Student: The target is a phage gp6-like head-tail connector protein from Betaproteobacteria: MPLISMDLALAHLRAESGDEDILIRLYADAAVQAVCDYTERQFYPDQAQLDAAMLAGTAGDAPKVATASVLAAALLMLGHLYANREDTVVGVSVAELPMGAKSLLSSYRVGMGA

The starting nanobody, numbered sequentially, is: QVQLQESGGGLVQAGGSLRLSCAASGSTSSIITYGWYRQAPGKLRELVAAIKSDGSTGYADSVKGRFTISRDNAKNTVYLQMNSLKAEDTAVYYCNAIATLRGLFLSYWGQGTQVTVSS

Here is the predicted structure of the unmutated complex.
């Protein structure tokens, strides 16, 4: 089960289900991965999914159940990607976690206790 | 860096098929998703198919049942099999790769390959 459900993604973006669903799903998953990369850990939506990943040996680095702050940070990144989705940059484009998202994740970067 | 090269475009009759290829080179291990976008003249670029590193796929409603995205990990190549082609599928098709690194979202684009569907 993804950390950001499609219903949650649509609600956050104030978007309706439609032609952009594939893009919104892609951006939501990429936003979560960006948060995981920034914090150097893998987040799970609940304990049952974390436990299953641990049992399967697929839990990744420093696995944890996502807090509300982690979820909020991922949603901010989703919003950022979606707002800029019509950028026509050729070659490569780069987007950074918004300052609000970095603020929400600060405890995971300071002290890097993993 | 990642470089993407599309091939396989061309002129095809309606109802026909084409297979597009996207060869990826460079630092490909960080890629989490490949996608095929298309852009018809005067229209915005739209995502039509995506494949994640775990093999799961997604499709735009306009191409479901007609298009299939796949990848060959050994060749670092992503494919788009396009069947039952229609005039509205005429567009430049772009390969895209998404990577995340240290909180950055990186999006790489090929130069595109033209697909023209004639009646």
């Amino acid at each position: 089960m993804p950390l950001i459900s499609m219903d949650l993604a649509l609600a956050h973006l104030r978007a309706e289900s439609g032609d952009e669903d594939i893009l919104i799903r892609l951006y939501a998953d990429a936003a979560v991965q960006a948060v995981c990369d920034y914090t150097e850990r893998q987040f799970y939506p609940d304990q049952a999914q974390l436990d299953a990943a641990m049992l399967a040996g697929t839990a990744g680095d420093a696995p944890k159940v996502a807090t509300a702050s982690v979820l909020a940070a991922a949603l901010l990144m989703l919003g950022h990607l979606y707002a800029n989705r019509e950028d026509t940059v050729v070659g490569v484009s780069v987007a950074e976690l918004p300052m609000g998202a970095k603020s929400l994740l600060s405890s995971y970067r300071v002290g890097m206790g993993a | 860096q990642v470089q993407l090269q599309e091939s396989g475009g061309g002129l095809v009759q309606a109802g026909g098929s084409l297979r597009l290829s996207c060869a990826a080179s460079g630092s490909t291990s960080s890629i989490i998703t490949y996608g095929w976008y298309r852009q018809a003249p005067g229209k915005l670029r739209e995502l039509v198919a995506a494949i994640k590193s775990d093999g799961s796929t997604g499709y735009a409603d306009s191409v479901k049942g007609r298009f299939t995205i796949s990848r060959d990990n050994a060749k670092n190549t992503v494919y788009l099999q396009m069947n039952s082609l229609k005039a509205e599928d005429t567009a430049v098709y772009y390969c895209n790769a998404i990577a995340t690194l240290r909180g950055l979202f990186l999006s790489y684009w090929g130069q595109g390959t033209q697909v023209t569907v004639s009646s």

Tutor: All structures and effects here are computed, not measured by experiment.

Student: Is I98K/G103W/Y108L a gain-of-affinity change to the binder?

Tutor: No, predicted affinity is about the same, so the start remains the running best. In CDR3, K98 trades target L26 for Y27, and L108 keeps target V92. W103 packs against target A34, D37, Y38, E96 and L97, but loses glycine's backbone hydrogen bond to L97. Gains and losses may cancel.

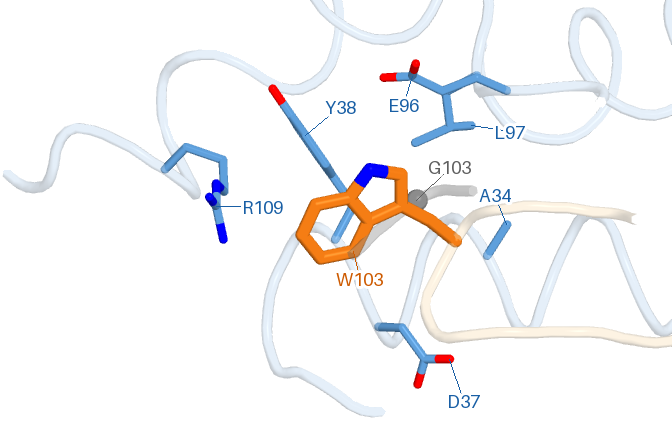
G103W near target A34, D37, Y38, E96 and L97, with the old side chain gray, the new orange and target residues blue. In every panel, a dashed line is a polar contact in that particular model; the text follows the consensus of the predictions, so the two can differ.

Student: Weaker or stronger: the binder with I32V/Y59I?

Tutor: Weaker, as modelled. CDR1's I32 rests on target A30 and Q33, while the shorter valine only grazes Q33, which may explain it. Either residue at CDR2's 59 scarcely reaches target I22.

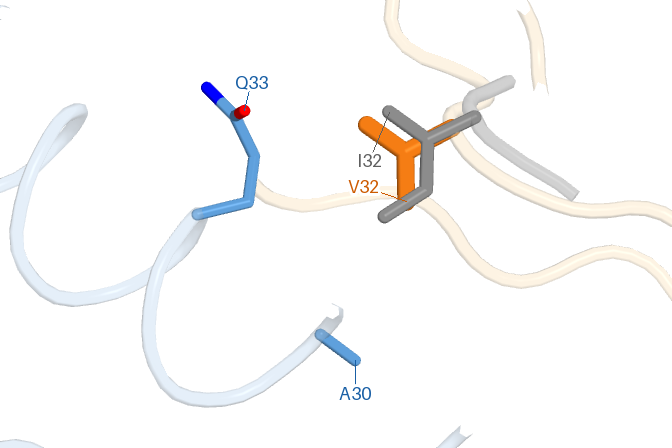
I32V beside target A30 and Q33.

Student: What does I98W/G103I do to affinity?

Tutor: It sharply reduces predicted affinity, leaving no reliable pose. Tryptophan might crowd the spot where I98 meets target L26, or branched isoleucine might strain the backbone that bonds to target L97.

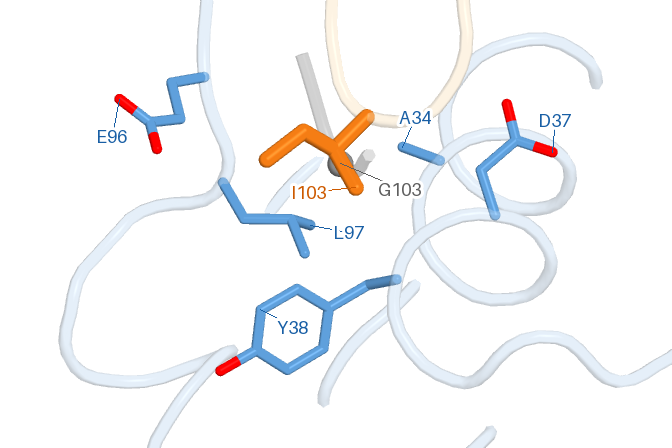
G103I near target A34, D37, Y38, E96 and L97.

Student: Would R102W/F105N tighten or loosen the grip?

Tutor: Loosen it greatly, in the prediction, with no dependable pose. Losing CDR3's R102 removes a positive charge near target R109, but F105 lies against target Y27, A30, M77, L81 and A95. Polar asparagine plausibly suits that greasy pocket poorly.

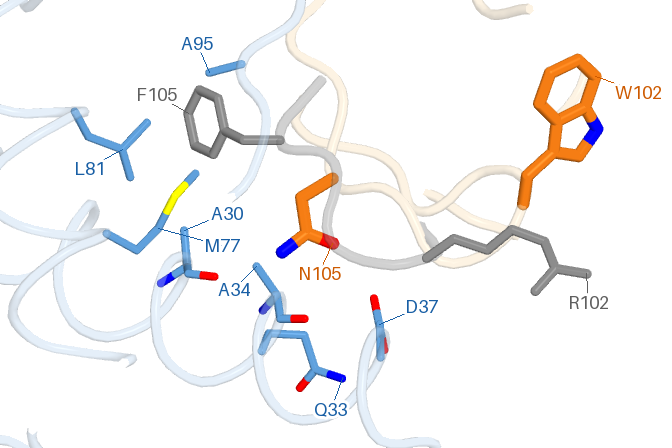
F105N/R102W laid onto the earlier pose, near target A30, D37, M77 and L81.

Student: Does K52Y/T100A gain affinity?

Tutor: Yes, predicted affinity improves greatly, making this the running best. In CDR2, K52's salt bridge to target D29 gives way to a tyrosine that packs on target R25 and L26 and hydrogen-bonds to I22's backbone. Binder S53 now bonds to D29. CDR3's A100 keeps target A34 but loses Q33 and the hydrogen bond to D37. I suspect the richer CDR2 contacts matter most, though neither swap is isolated.

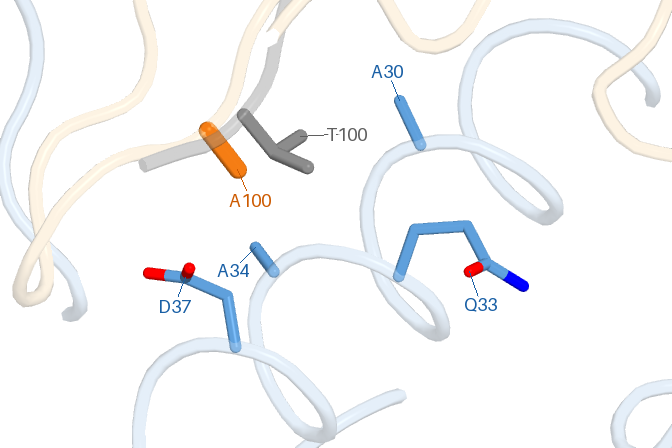
T100A beside target A30, Q33, A34 and D37.

Student: Stronger or weaker with L104Y/F105I/S107L?

Tutor: Stronger, by prediction, so it becomes the running best. Along CDR3, Y104 covers target V94 as well as E96. I105 keeps the pocket, trading side-chain contact with target A95 for A34. The backbone bonds from 105 and 107 to target A95 and S93 persist, and binder D54 gains a salt bridge to target R25. Any of these could contribute.

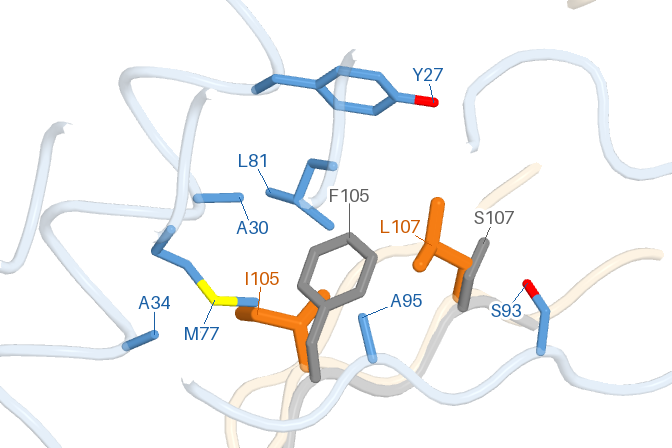
F105I/S107L near target A30, A34, M77, L81, S93 and A95.

Student: How does Y52S/S56M/I105F affect affinity?

Tutor: Predicted affinity drops steeply, and the pose is uncertain. Serine lacks Y52's ring, and methionine cannot replicate S56's hydrogen bond to target R25. Earlier designs accommodate F105, so the CDR2 losses seem likelier causes.

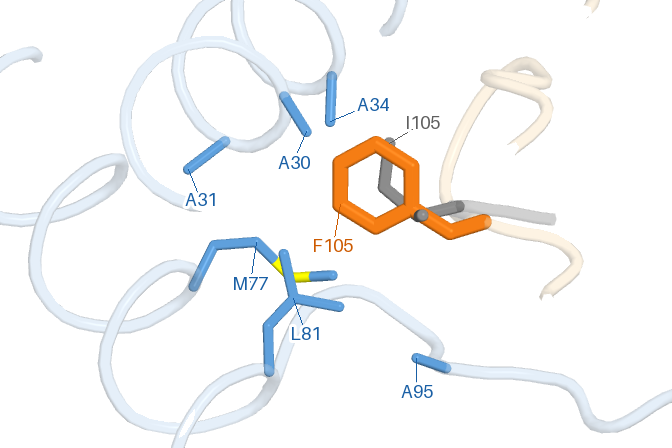
I105F near target A30, A34, M77 and L81.

Student: Would I32S/I105L tighten or loosen the hold?

Tutor: Tighten it, as computed, and this is now the running best. S32 still meets target Q33, and L105 keeps isoleucine's pocket contacts and backbone bond. The contacts don't explain the gain.

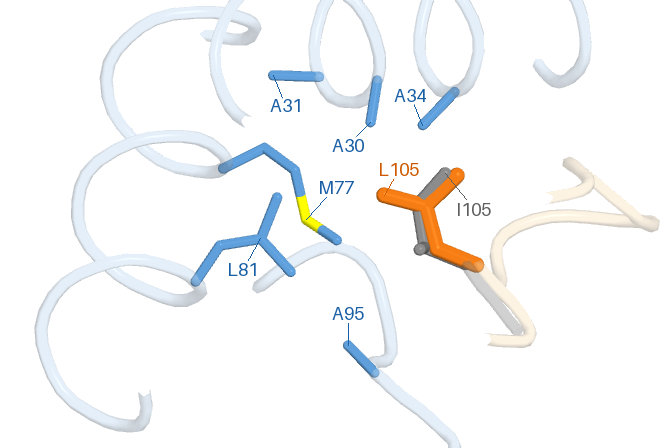
I105L near target A30, A34, M77 and L81.

Student: Is A50E/L105F/L106I a gain in affinity?

Tutor: No, predicted affinity falls sharply, with no trustworthy pose. CDR2's A50 sits just by target L26, where a charge may be unwelcome. Changing L105 in the pocket and L106 against target V94 could also contribute.

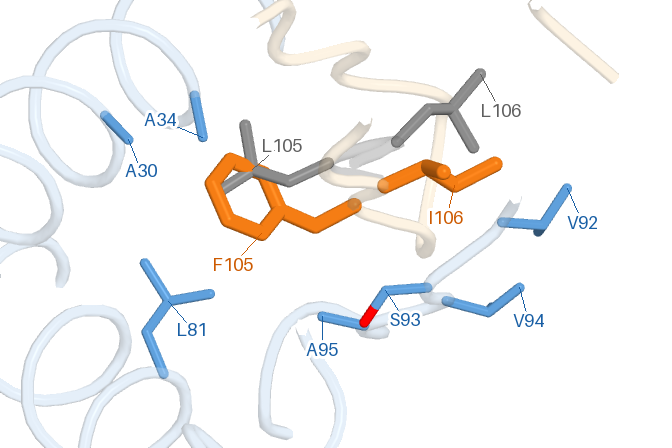
L105F/L106I near target A30, A34, L81, V94 and A95.

Student: Weaker or stronger with Y59I/Y104F?

Tutor: Neither, as predicted, so the running best stays. F104 still covers target V94 and E96, suggesting the hydroxyl is dispensable. Position 59 remains marginal to target I22.

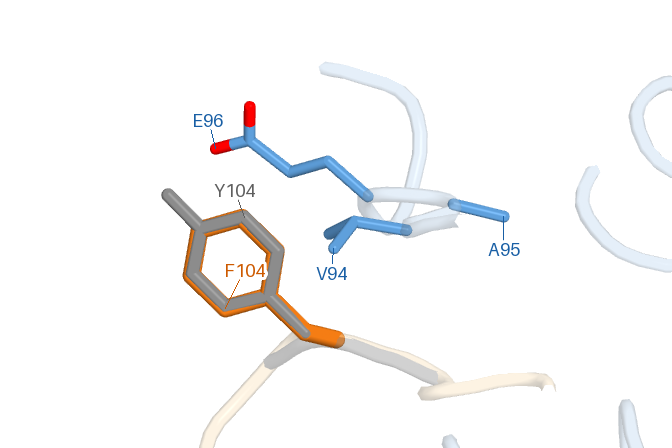
Y104F beside target V94, A95 and E96.

Student: What happens to affinity with Y52T/D54G/Y104R?

Tutor: It is predicted to fall greatly, and no pose is convincing. The swaps remove two rings, from target R25 and L26 and from V94 and E96, along with D54's salt bridge to R25. Their shares are inseparable.

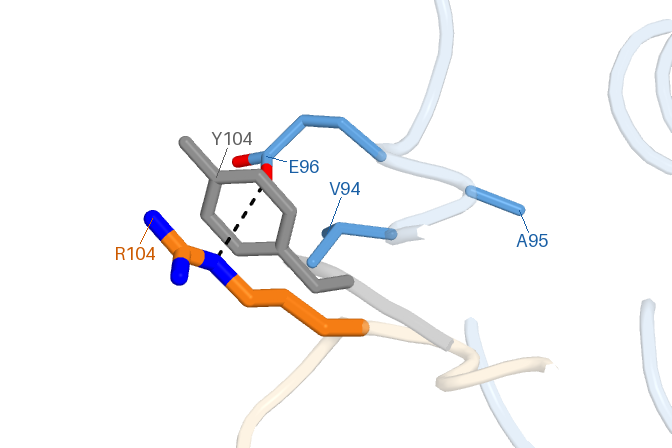
Y104R beside target V94, A95 and E96.

Student: Does Y52Q/L107P tighten or loosen the grip?

Tutor: It loosens the modelled grip greatly. Q52 abandons target I22, R25 and L26 for D29, while binder S53 loses its bonds to D29. P107 touches target V92, S93 and V94, but proline has no backbone NH, and the bond to S93 disappears.

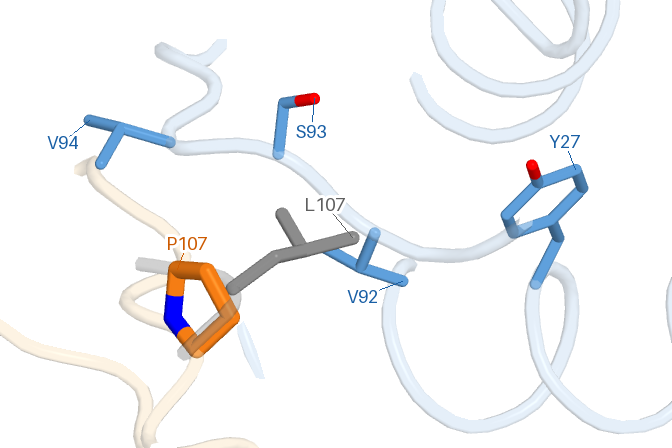
L107P near target Y27, V92, S93 and V94.

Student: Is Y104F/L105A a gain-of-affinity pair?

Tutor: No, predicted affinity is about unchanged, and the running best stands. F104 keeps its contacts. A105 loses target A30, A34, M77 and L81, yet retains the backbone bond to A95, while binder T33 gains target D29. Filling the pocket apparently matters less than its many contacts suggest.

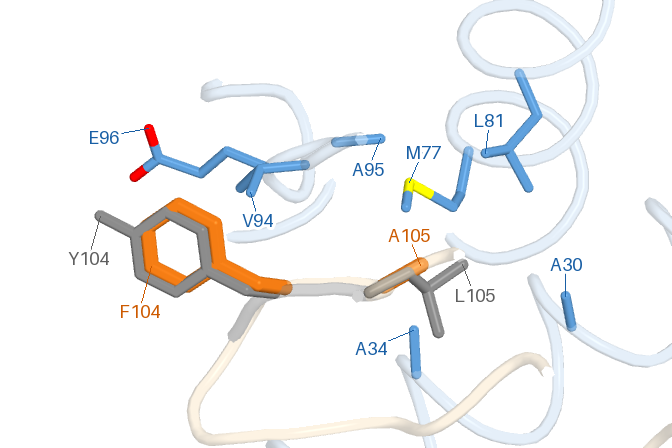
L105A/Y104F near target A30, A34, M77, L81, V94 and E96.

Student: Stronger or weaker with Y104L/L107D?

Tutor: Weaker, computationally. L104 still meets target V94 and E96, and D107 still bonds to target S93, but binder G103's backbone bond switches from target L97 to D37. The lost ring or the added charge may unsettle the loop.

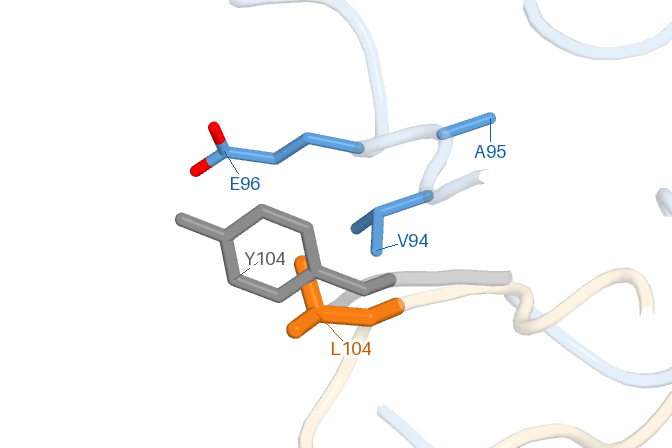
Y104L beside target V94, A95 and E96.

Student: What does Y52W/S53R/L107T do to affinity?

Tutor: It cuts predicted affinity severely. W52 still packs on target R25 and L26, but bonds to D29 instead of I22. R53 finds no steady partner, forfeiting serine's bonds to D29. T107 keeps its bond to target S93, so the damage probably lies in CDR2.

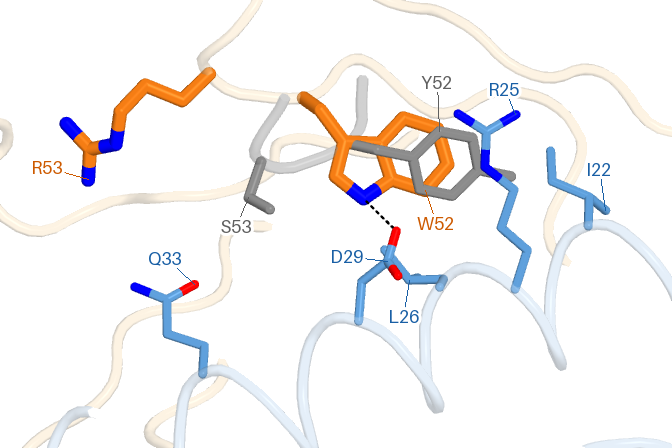
Y52W/S53R near target I22, R25, L26 and D29.

Student: Would S53I/S56L/L105F tighten or loosen binding?

Tutor: Loosen it greatly, by prediction, leaving no credible pose. Hydrocarbon side chains replace the serines that bond to target D29 and R25. Phenylalanine returns to the pocket, but again in company, so its own effect is unclear.

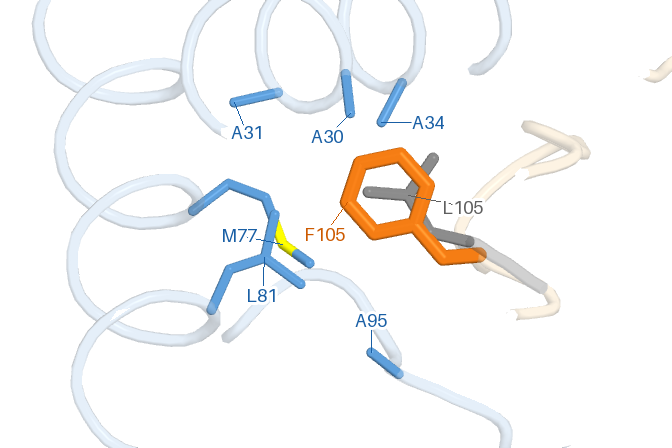
L105F near target A30, A34, M77 and L81.

Student: Does Y52K/S53E/G58I gain affinity?

Tutor: No, computed affinity is far lower. K52 regains the salt bridge to target D29, and CDR2's I58 packs on target I22 and L26. But tyrosine's contacts go, binder S56 loses target R25, and E53 holds nothing steadily, perhaps repelled by D29.

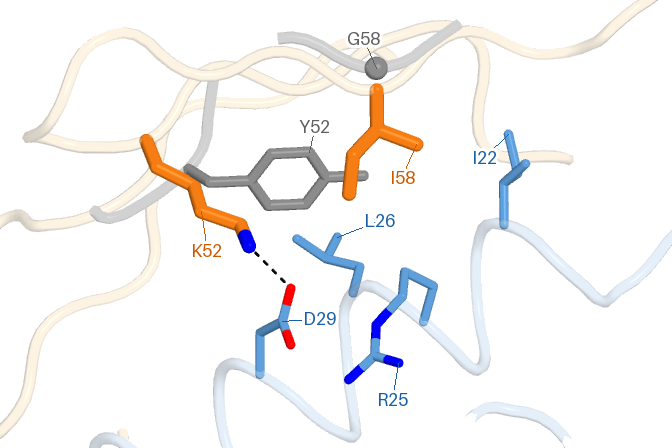
Y52K/G58I near target I22, R25, L26 and D29, with the old binder laid onto the new pose.

Student: Weaker or stronger with Y104L/L105Y/L107S?

Tutor: Much weaker, as modelled. L104 and S107 keep their positions' contacts. Y105 trades packing on target A34 for A95 and brings a hydroxyl toward the greasy pocket, possibly at a cost. Binder G103 again leaves target L97 for D37, and I98 loses target A30.

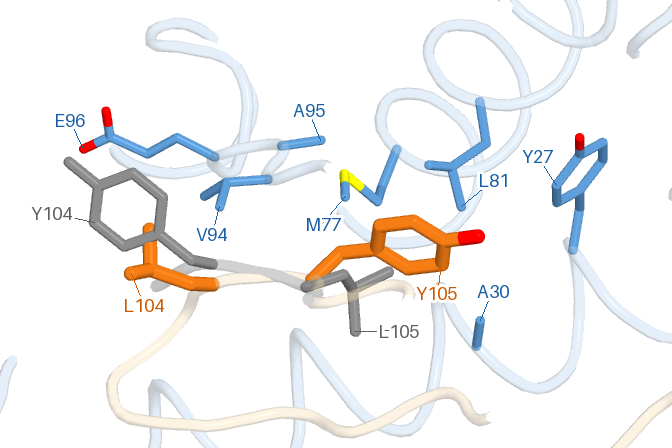
L105Y/Y104L near target A30, M77, L81, V94 and E96.

Student: How does Y52N/L106V change affinity?

Tutor: It reduces predicted affinity greatly. V106 keeps target V94, but N52 swaps tyrosine's contacts for a bond to target D29, and binder S53 and S56 lose their bonds to D29 and R25. This suggests Y52 helps position its neighbours.

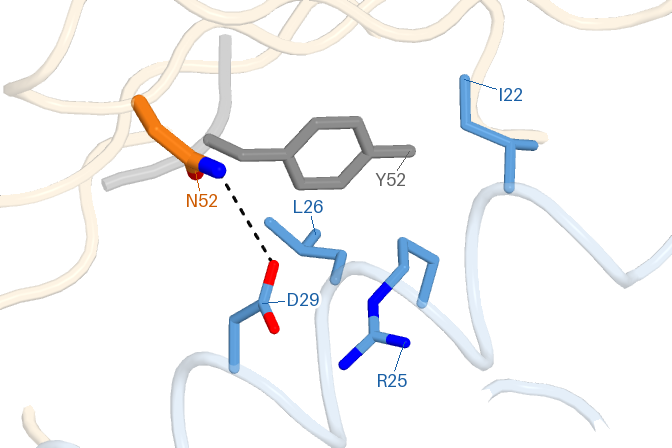
Y52N near target I22, R25, L26 and D29.

Student: Which design is best overall?

Tutor: The round eight design, carrying I32S/K52Y/T100A/L104Y/F105L/S107L, is predicted to bind far better than the start, with a confidently modelled interface: QVQLQESGGGLVQAGGSLRLSCAASGSTSSISTYGWYRQAPGKLRELVAAIYSDGSTGYADSVKGRFTISRDNAKNTVYLQMNSLKAEDTAVYYCNAIAALRGYLLLYWGQGTQVTVSS

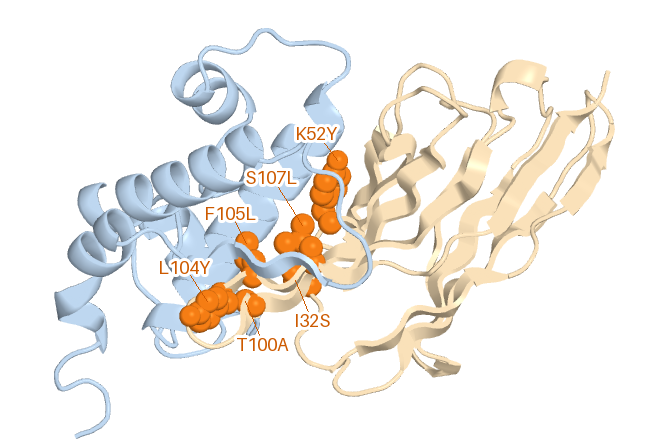
The final complex, target pale blue and binder pale orange, with side chains that differ from the start as orange spheres.

Student: What does this target want from a binder?

Tutor: The predictions favor two anchors. Against the target helix bearing I22, R25, L26 and D29, they favor tyrosine at binder 52, with small polar neighbours: S53 bonding to D29, and D54 and S56 engaging R25. Every design replacing that tyrosine fares far worse, though always with other swaps.

Along target G91 to L97, they favor a binder backbone that hydrogen-bonds through 103, 105, 107 and 109, with an aromatic ring at 104 over target V94 and E96. Binder 105 suits a nonpolar, non-aromatic side chain facing target M77 and L81: leucine is in the best design, and alanine is tolerated.

They discourage bulky or charged replacements for S53, polar groups at 105, charge at 50 and proline at 107, each inferred from combined swaps.